Q: The target is a carbonic anhydrase/acetyltransferase-like protein of the isoleucine patch superfamily.

Target sequence: MGFRVLEGARIVGNVRIGDGSSVWYNAVLRGDLEPIEIGRCSNIQDNCVVHTSRGYPVRVGDCVSVGHAAVLHGCIVADNVLIGMNSTILNGAVIGENSIVGAGAVVTSGKEFPPGSLIIGTPARAVRELSDEEIESIRDNARRYALLAHE

Starting minibinder: MLDEVERMGERVLRLLREGARDGVDEEEYRELMARAYALQEAAESREVRNVISYMKNALYYFRYKMGSPEERVRRVAEIARKYREVMARLRR

Predicted complex (target, then binder):
């Protein structure tokens, strides 16, 4: 299957991307200071920035959707997470699996959120657990993007 | 499947403890990461895939020495506790 890179996207440095994943219009993945690893069936949407700091590589797991214009900087995003558009995840943060980060949220340095969290605000806080339906919707969204990118 | 996941998880925890301050051995990291990917591909339940994902992220965090040495030492304890809780739940 491989991964797809759409027009305008820039992938620089040590970046690994798993099968079925996609990097969309004008996104920038810059693994120059530390590596960036993107798992399987994940999507990095339009205008996203993924960058690293010394000691802070980026790992994005499987079935992750990174919404338009989000910034991932030196963080770990576990499997089946939805990162809301225009959100920012800072160095050392860990987003547990099956979570949603709300649009426009700012996850400050070093924050760690448990699995199944709804994470919103500036600074972001876990405000409740996700339902099974919400968790499944994350997976469905990632599948939709994988299909769109590889048609 | 759970026995294999538990065996891998115990190896991961040992590696993290040994490397918490100064970094984990790269060869062991690659072996455990490869094993984790293989087990995750074979897993049929979301809960099993998620615990494997948690261990993969822990391996990555320690391989690249994220945070401070003191933070990593504390994190190993938290990882071990959460791992034990999840495995106990899965075996019920």
């Amino acid at each position: 299957m491989g991964f797809r890179v759409l027009e305008g996207a820039r992938i620089v440095g040590n970046v690994r991307i798993g099968d079925g994943s996609s990097v969309w219009y004008n996104a920038v993945l810059r693994g120059d200071l530390e590596p960036i690893e993107i798992g399987r069936c994940s999507n990095i949407q339009d205008n996203c920035v993924v960058h690293t700091s010394r000691g802070y590589p980026v790992r994005v797991g499987d079935c992750v959707s990174v919404g338009h214009a989000a910034v991932l900087h030196g963080c770990i995003v576990a499997d089946n997470v939805l990162i809301g558009m225009n959100s920012t995840i800072l160095n050392g943060a860990v987003i547990g699996e099956n979570s949603i980060v709300g649009a426009g949220a700012v996850v400050t340095s070093g924050k760690e959120f448990p699995p199944g969290s709804l994470i919103i605000g500036t600074p972001a806080r876990a405000v409740r657990e996700l339902s099974d339906e919400e968790i499944e919707s994350i997976r469905d969204n990632a599948r939709r993007y994988a299909l769109l990118a590889h048609e | 499947m759970l026995d294999e996941v538990e065996r891998m998880g115990e190896r991961v925890l040992r590696l993290l403890r040994e490397g918490a301050r100064d970094g984990v051995d790269e060869e062991e990291y690659r072996e455990l990461m490869a094993r984790a990917y293989a087990l995750q591909e074979a897993a049929e339940s979301r809960e099993v895939r998620n615990v494997i994902s948690y261990m993969k992220n822990a391996l990555y965090y320690f391989r690249y020495k994220m945070g401070s040495p003191e933070e990593r030492v504390r994190r190993v304890a938290e990882i071990a506790r959460k791992y034990r809780e999840v495995m106990a739940r899965l075996r019920r």

A: All structures and outcomes here are computed, and no claim about binding has been tested by experiment.

Q: What does the binder replacement R46S do in the first round?

A: It is expected to reduce affinity. R46, on the binder's third helix, rests against target I135, and serine is probably too short to reach it. The variant has no reliable predicted placement.

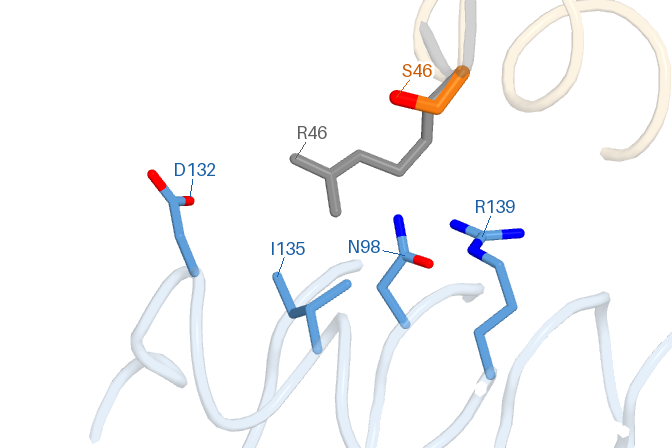
R46S near target D132, I135 and R139, overlaid on the earlier pose, with the old side chain gray, the new one orange and target residues blue. Each close-up shows one of several predicted models, with close polar atoms joined by dashes; only those that persist from model to model count as bonds in the text.

Q: And M66L, in the loop after that helix?

A: The binder becomes much less likely to bind, by the model. M66 lies against target P57 and I76, whereas the leucine variant cannot be docked with confidence. Both residues are hydrophobic, so methionine's slender, flexible shape may be what fits.

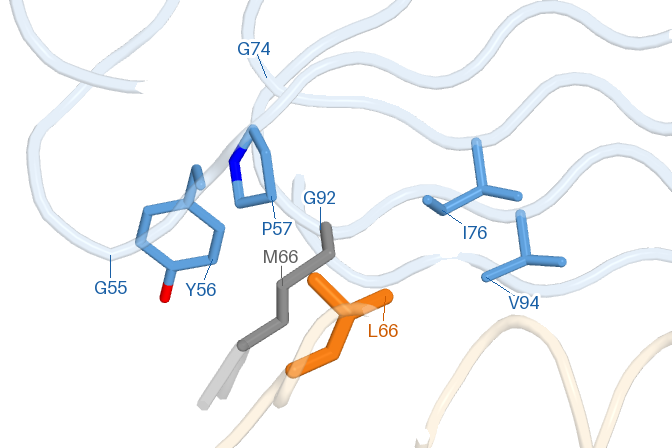
M66L beside target P57 and I76.

Q: What about N50S, on the third helix?

A: Predicted affinity is essentially unchanged. Serine keeps asparagine's contact with target E97 and adds a hydrogen bond to target N98. Elsewhere, binder Y29 gains a hydrogen bond to target E37 while binder Y37 loses one to target R59. The starting design remains the running best.

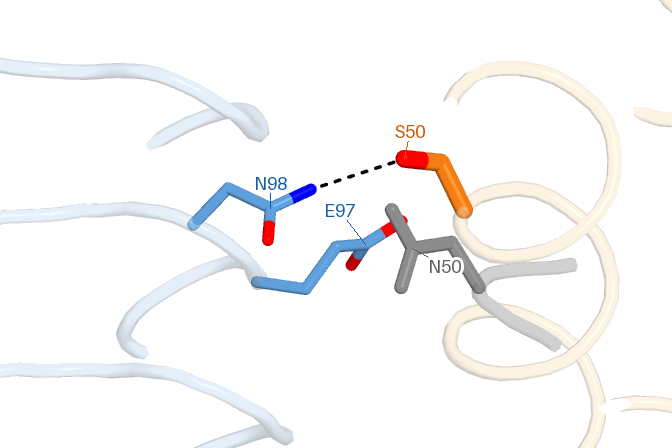
N50S with target E97 and N98.

Q: How does S53E fare, a turn further along?

A: By the model, it is less likely to bind. S53 only grazes target A78, and with glutamate the binding arrangement becomes uncertain. A larger, negative side chain may be unwelcome near the target's acidic D79 and E97.

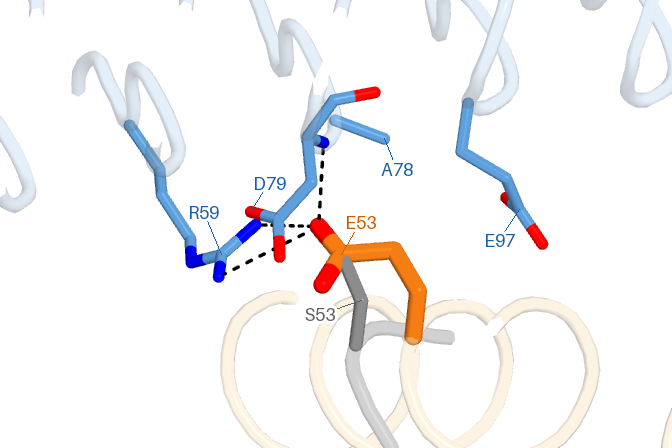
S53E among target R59, A78, D79 and E97.

Q: What happens with K56I, on the same helix?

A: A large drop in affinity is expected. K56 sits near target R59, another positive charge, yet removing that apparent repulsion leaves no dependable pose. Target D62 is also nearby, so the lysine may offer a useful charge that isoleucine lacks.

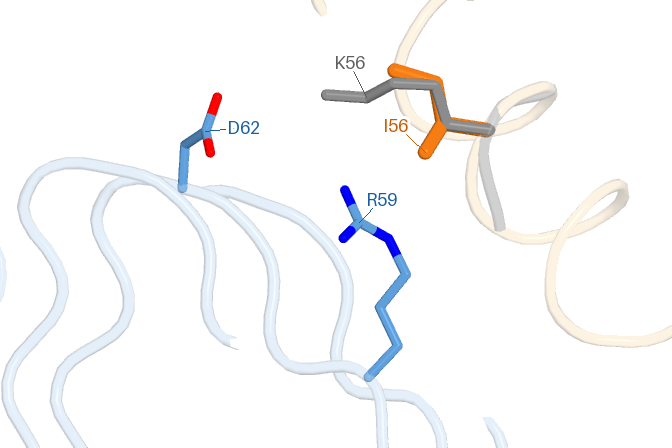
K56I overlaid on the earlier pose, near target R59 and D62.

Q: And Y60K, further down that helix?

A: This variant is far less likely to bind, by the model. Y60 covers target E37, P57, V58 and R59 and hydrogen-bonds to the backbone of V58. With lysine, no clear complex emerges, perhaps because a thin, charged chain cannot replace the broad ring.

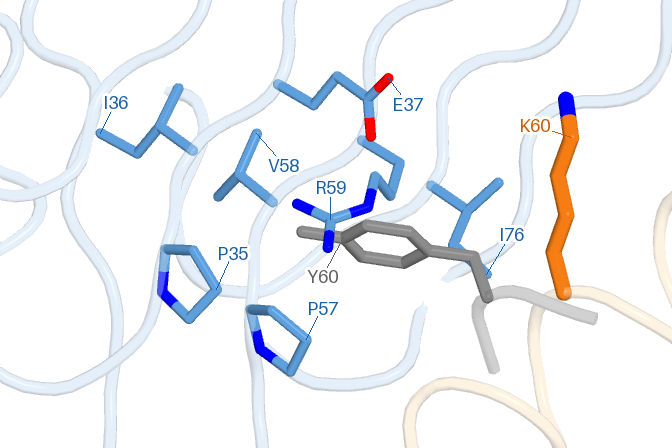
Y60K facing target E37, P57, V58 and R59.

Q: What does Y37F do on the second helix?

A: It is expected to reduce affinity. Phenylalanine lacks the hydroxyl that bonds binder Y37 to target R59, and the binder's placement becomes doubtful. N50S lost that bond without harm, though, so the bond alone may not explain the result.

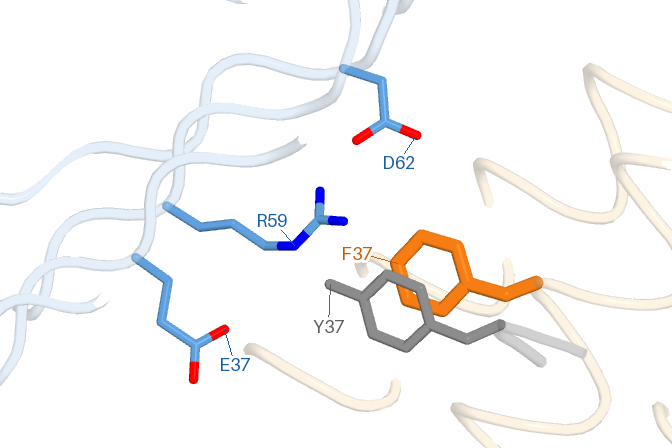
Y37F near target E37, R59 and D62.

Q: What about Y60F?

A: It is expected to enhance affinity greatly. F60 gives up the backbone hydrogen bond but keeps tyrosine's other contacts and also reaches target I76. A purely nonpolar ring seems to suit this patch.

The binder also shifts: its E26 forms a salt bridge with target R16, and its Y29 touches and hydrogen-bonds to target E37. Binder Y37 loses its bond to target R59, and binder Y61 leaves target I76. Y60F becomes the running best.

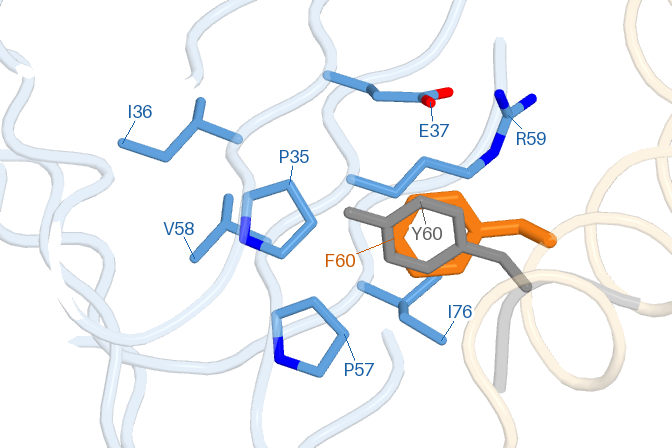
Y60F with target E37, P57, V58, R59 and I76.

Q: On that design, what does E26Q do in the second helix?

A: It makes binding much less likely, by the model. Neutral glutamine cannot keep the salt bridge to target R16 and finds no lasting partner. The binder moves, its Y29 no longer lying against target E37 and its R30 leaving R16. The negative charge may help hold this arrangement.

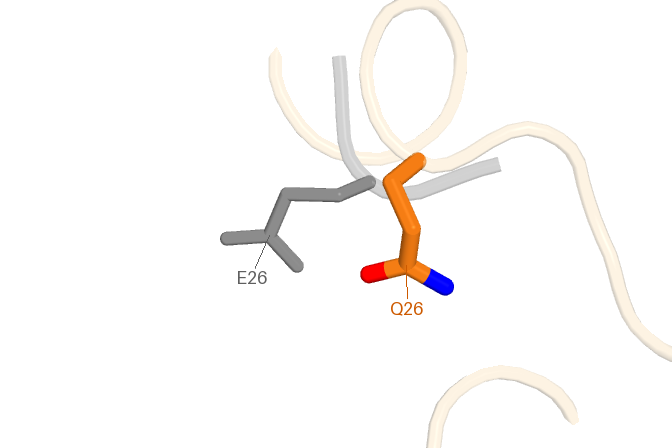
E26Q with the old binder overlaid on the new pose and no target residue close enough to draw.

Q: And Y54K, on the third helix?

A: The model makes this one more likely to bind. Tyrosine only brushes target E97, while lysine forms a salt bridge with it, plausibly the source of the gain. The running best is now Y60F+Y54K.

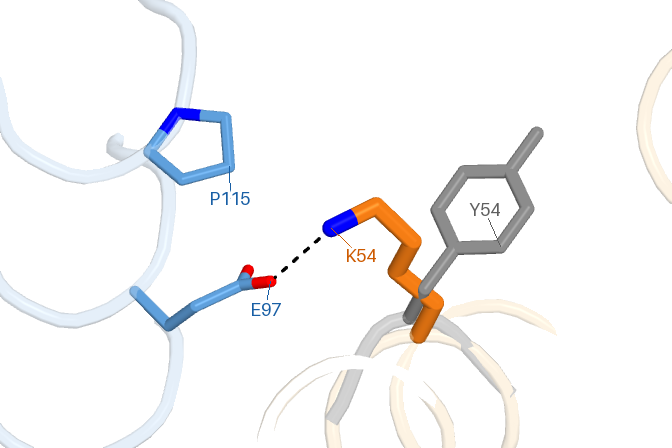
Y54K near target E97 and P115.

Q: How does Q40H do, on the second helix?

A: Expected affinity stays about level. Glutamine's hydrogen bond to target D79 gives way to faint histidine contacts with target D79 and R139, and binder S53 loses its contact with D79. Those interactions appear dispensable, but the replacement is not kept.

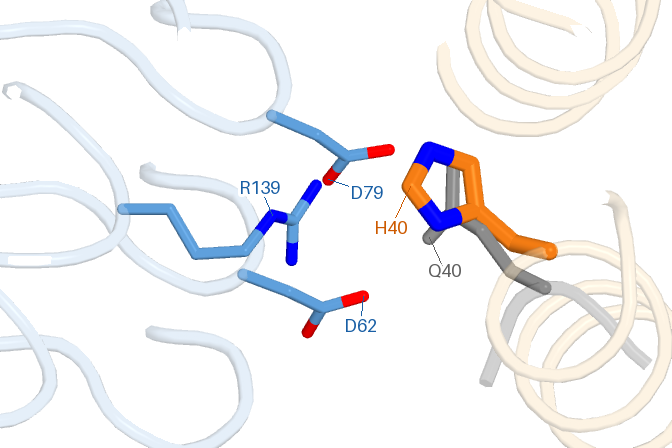
Q40H near target D62, D79 and R139.

Q: What about N57T, on the third helix?

A: Enhanced affinity is expected. In the running best, N57 hydrogen-bonds to target R59 and touches target A78. Threonine instead settles against target I76, and its methyl group probably suits that hydrophobic neighbor. The running best becomes Y60F+Y54K+N57T.

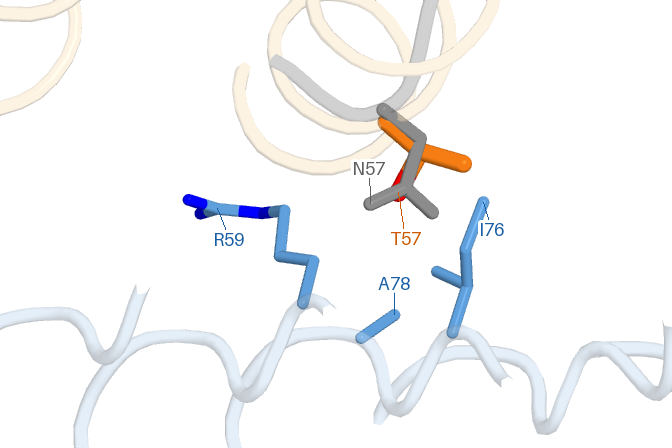
N57T among target R59, I76 and A78.

Q: What does K56Y do next door?

A: Binding is far less likely, by the model. K56 remains near target R59 but now forms salt bridges with target D62 and D79. Tyrosine cannot make these, and the complex is no longer reliably predicted. Together with K56I, this suggests that the positive charge matters here.

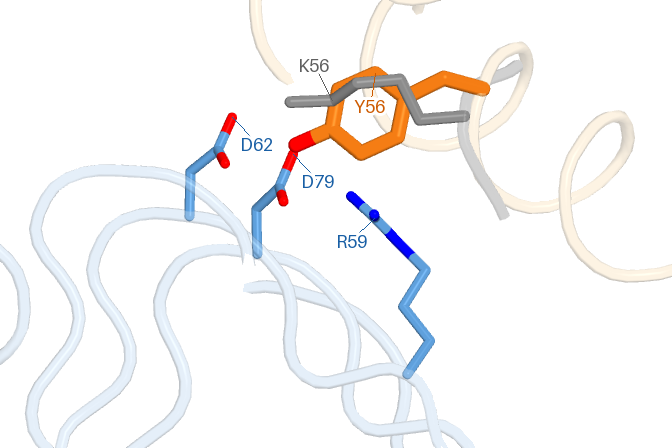
K56Y overlaid on the earlier pose, near target R59, D62 and D79.

Q: And F60L?

A: It is expected to reduce affinity sharply. Leucine keeps target R59 and I76 but loses E37, P57 and V58. The binder shifts, and its Y29 parts from target E37. New hydrogen bonds from binder Y37, Q40 and R46, to target D79, E97 and the L130 backbone respectively, do not compensate. Hydrophobicity without the ring's breadth seems insufficient.

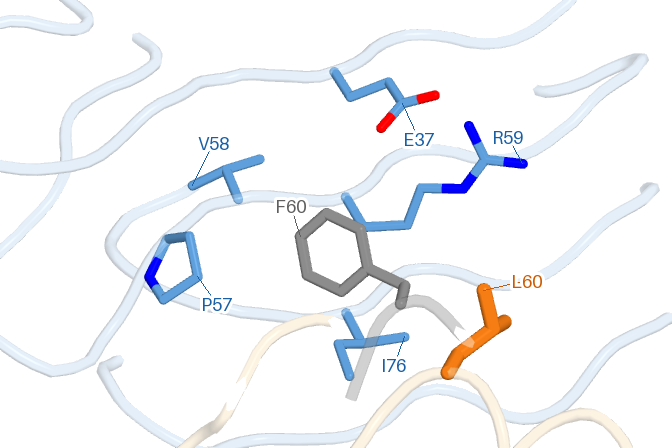
F60L facing target E37, P57, V58, R59 and I76.

Q: How does R75H fare, on the fourth helix?

A: The variant is less likely to bind, by the model. Arginine forms a salt bridge with target E112, while the shorter, mostly neutral histidine makes no persistent target contact. Binder E26 regains a bridge to target R16, which had lapsed, but apparently this does not offset the loss.

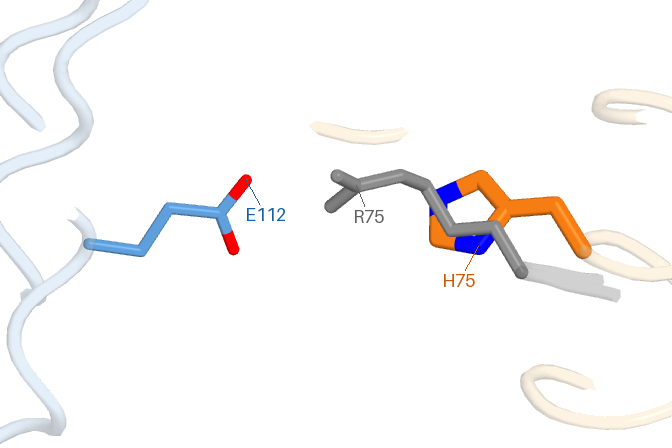
R75H near target E112.

Q: What about K54R?

A: Predicted affinity hardly moves. Arginine preserves lysine's salt bridge to target E97 and also lies against that residue, suggesting that either positive side chain serves. Lysine stays.

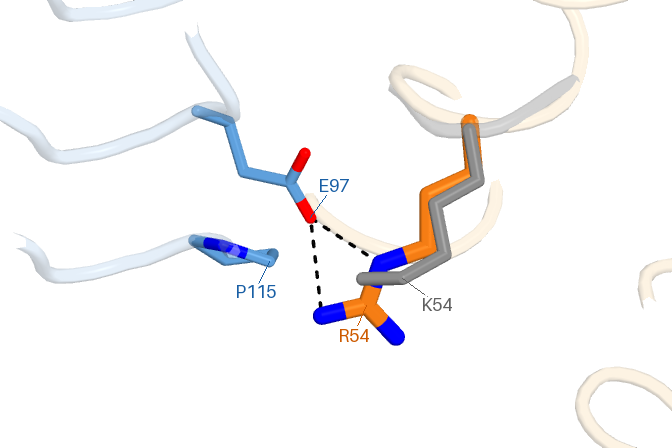
K54R near target E97 and P115.

Q: Which design comes out best overall?

A: Y54K+N57T+Y60F, which has a confidently predicted interface and is far more likely to bind than the starting design, by the model.

Final sequence: MLDEVERMGERVLRLLREGARDGVDEEEYRELMARAYALQEAAESREVRNVISKMKTALFYFRYKMGSPEERVRRVAEIARKYREVMARLRR

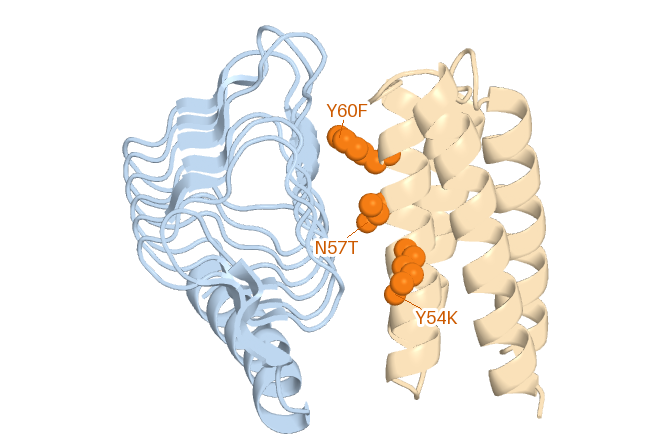
The final complex, with the target pale blue, the binder pale orange and the side chains that differ from the start as orange spheres.

Q: What does this target want from a binder?

A: The predictions favor nonpolar cover over target P57 and I76: phenylalanine at binder position 60, threonine at 57 and methionine at 66, supported by binder Y61 and Y64. Around that patch, they favor positive side chains facing the target's acids: lysine or arginine at binder 54 for E97, binder K56 for D62 and D79, and binder R75 for E112. Binder R46, which reaches target I135 and ends up bridging to D132, is worth keeping. So are binder Y37 and E26, although E26's salt bridge is absent from the final model. Binder positions 40 and 50 tolerate the polar alternatives tried.

The predictions argue against lysine or leucine at binder 60, leucine at 66, glutamate at 53, and removing the charge at 26, 46, 56 or 75. They also show that a hydrogen bond is not always worth preserving, since the favored replacements at 57 and 60 each give one up and gain contact with target I76.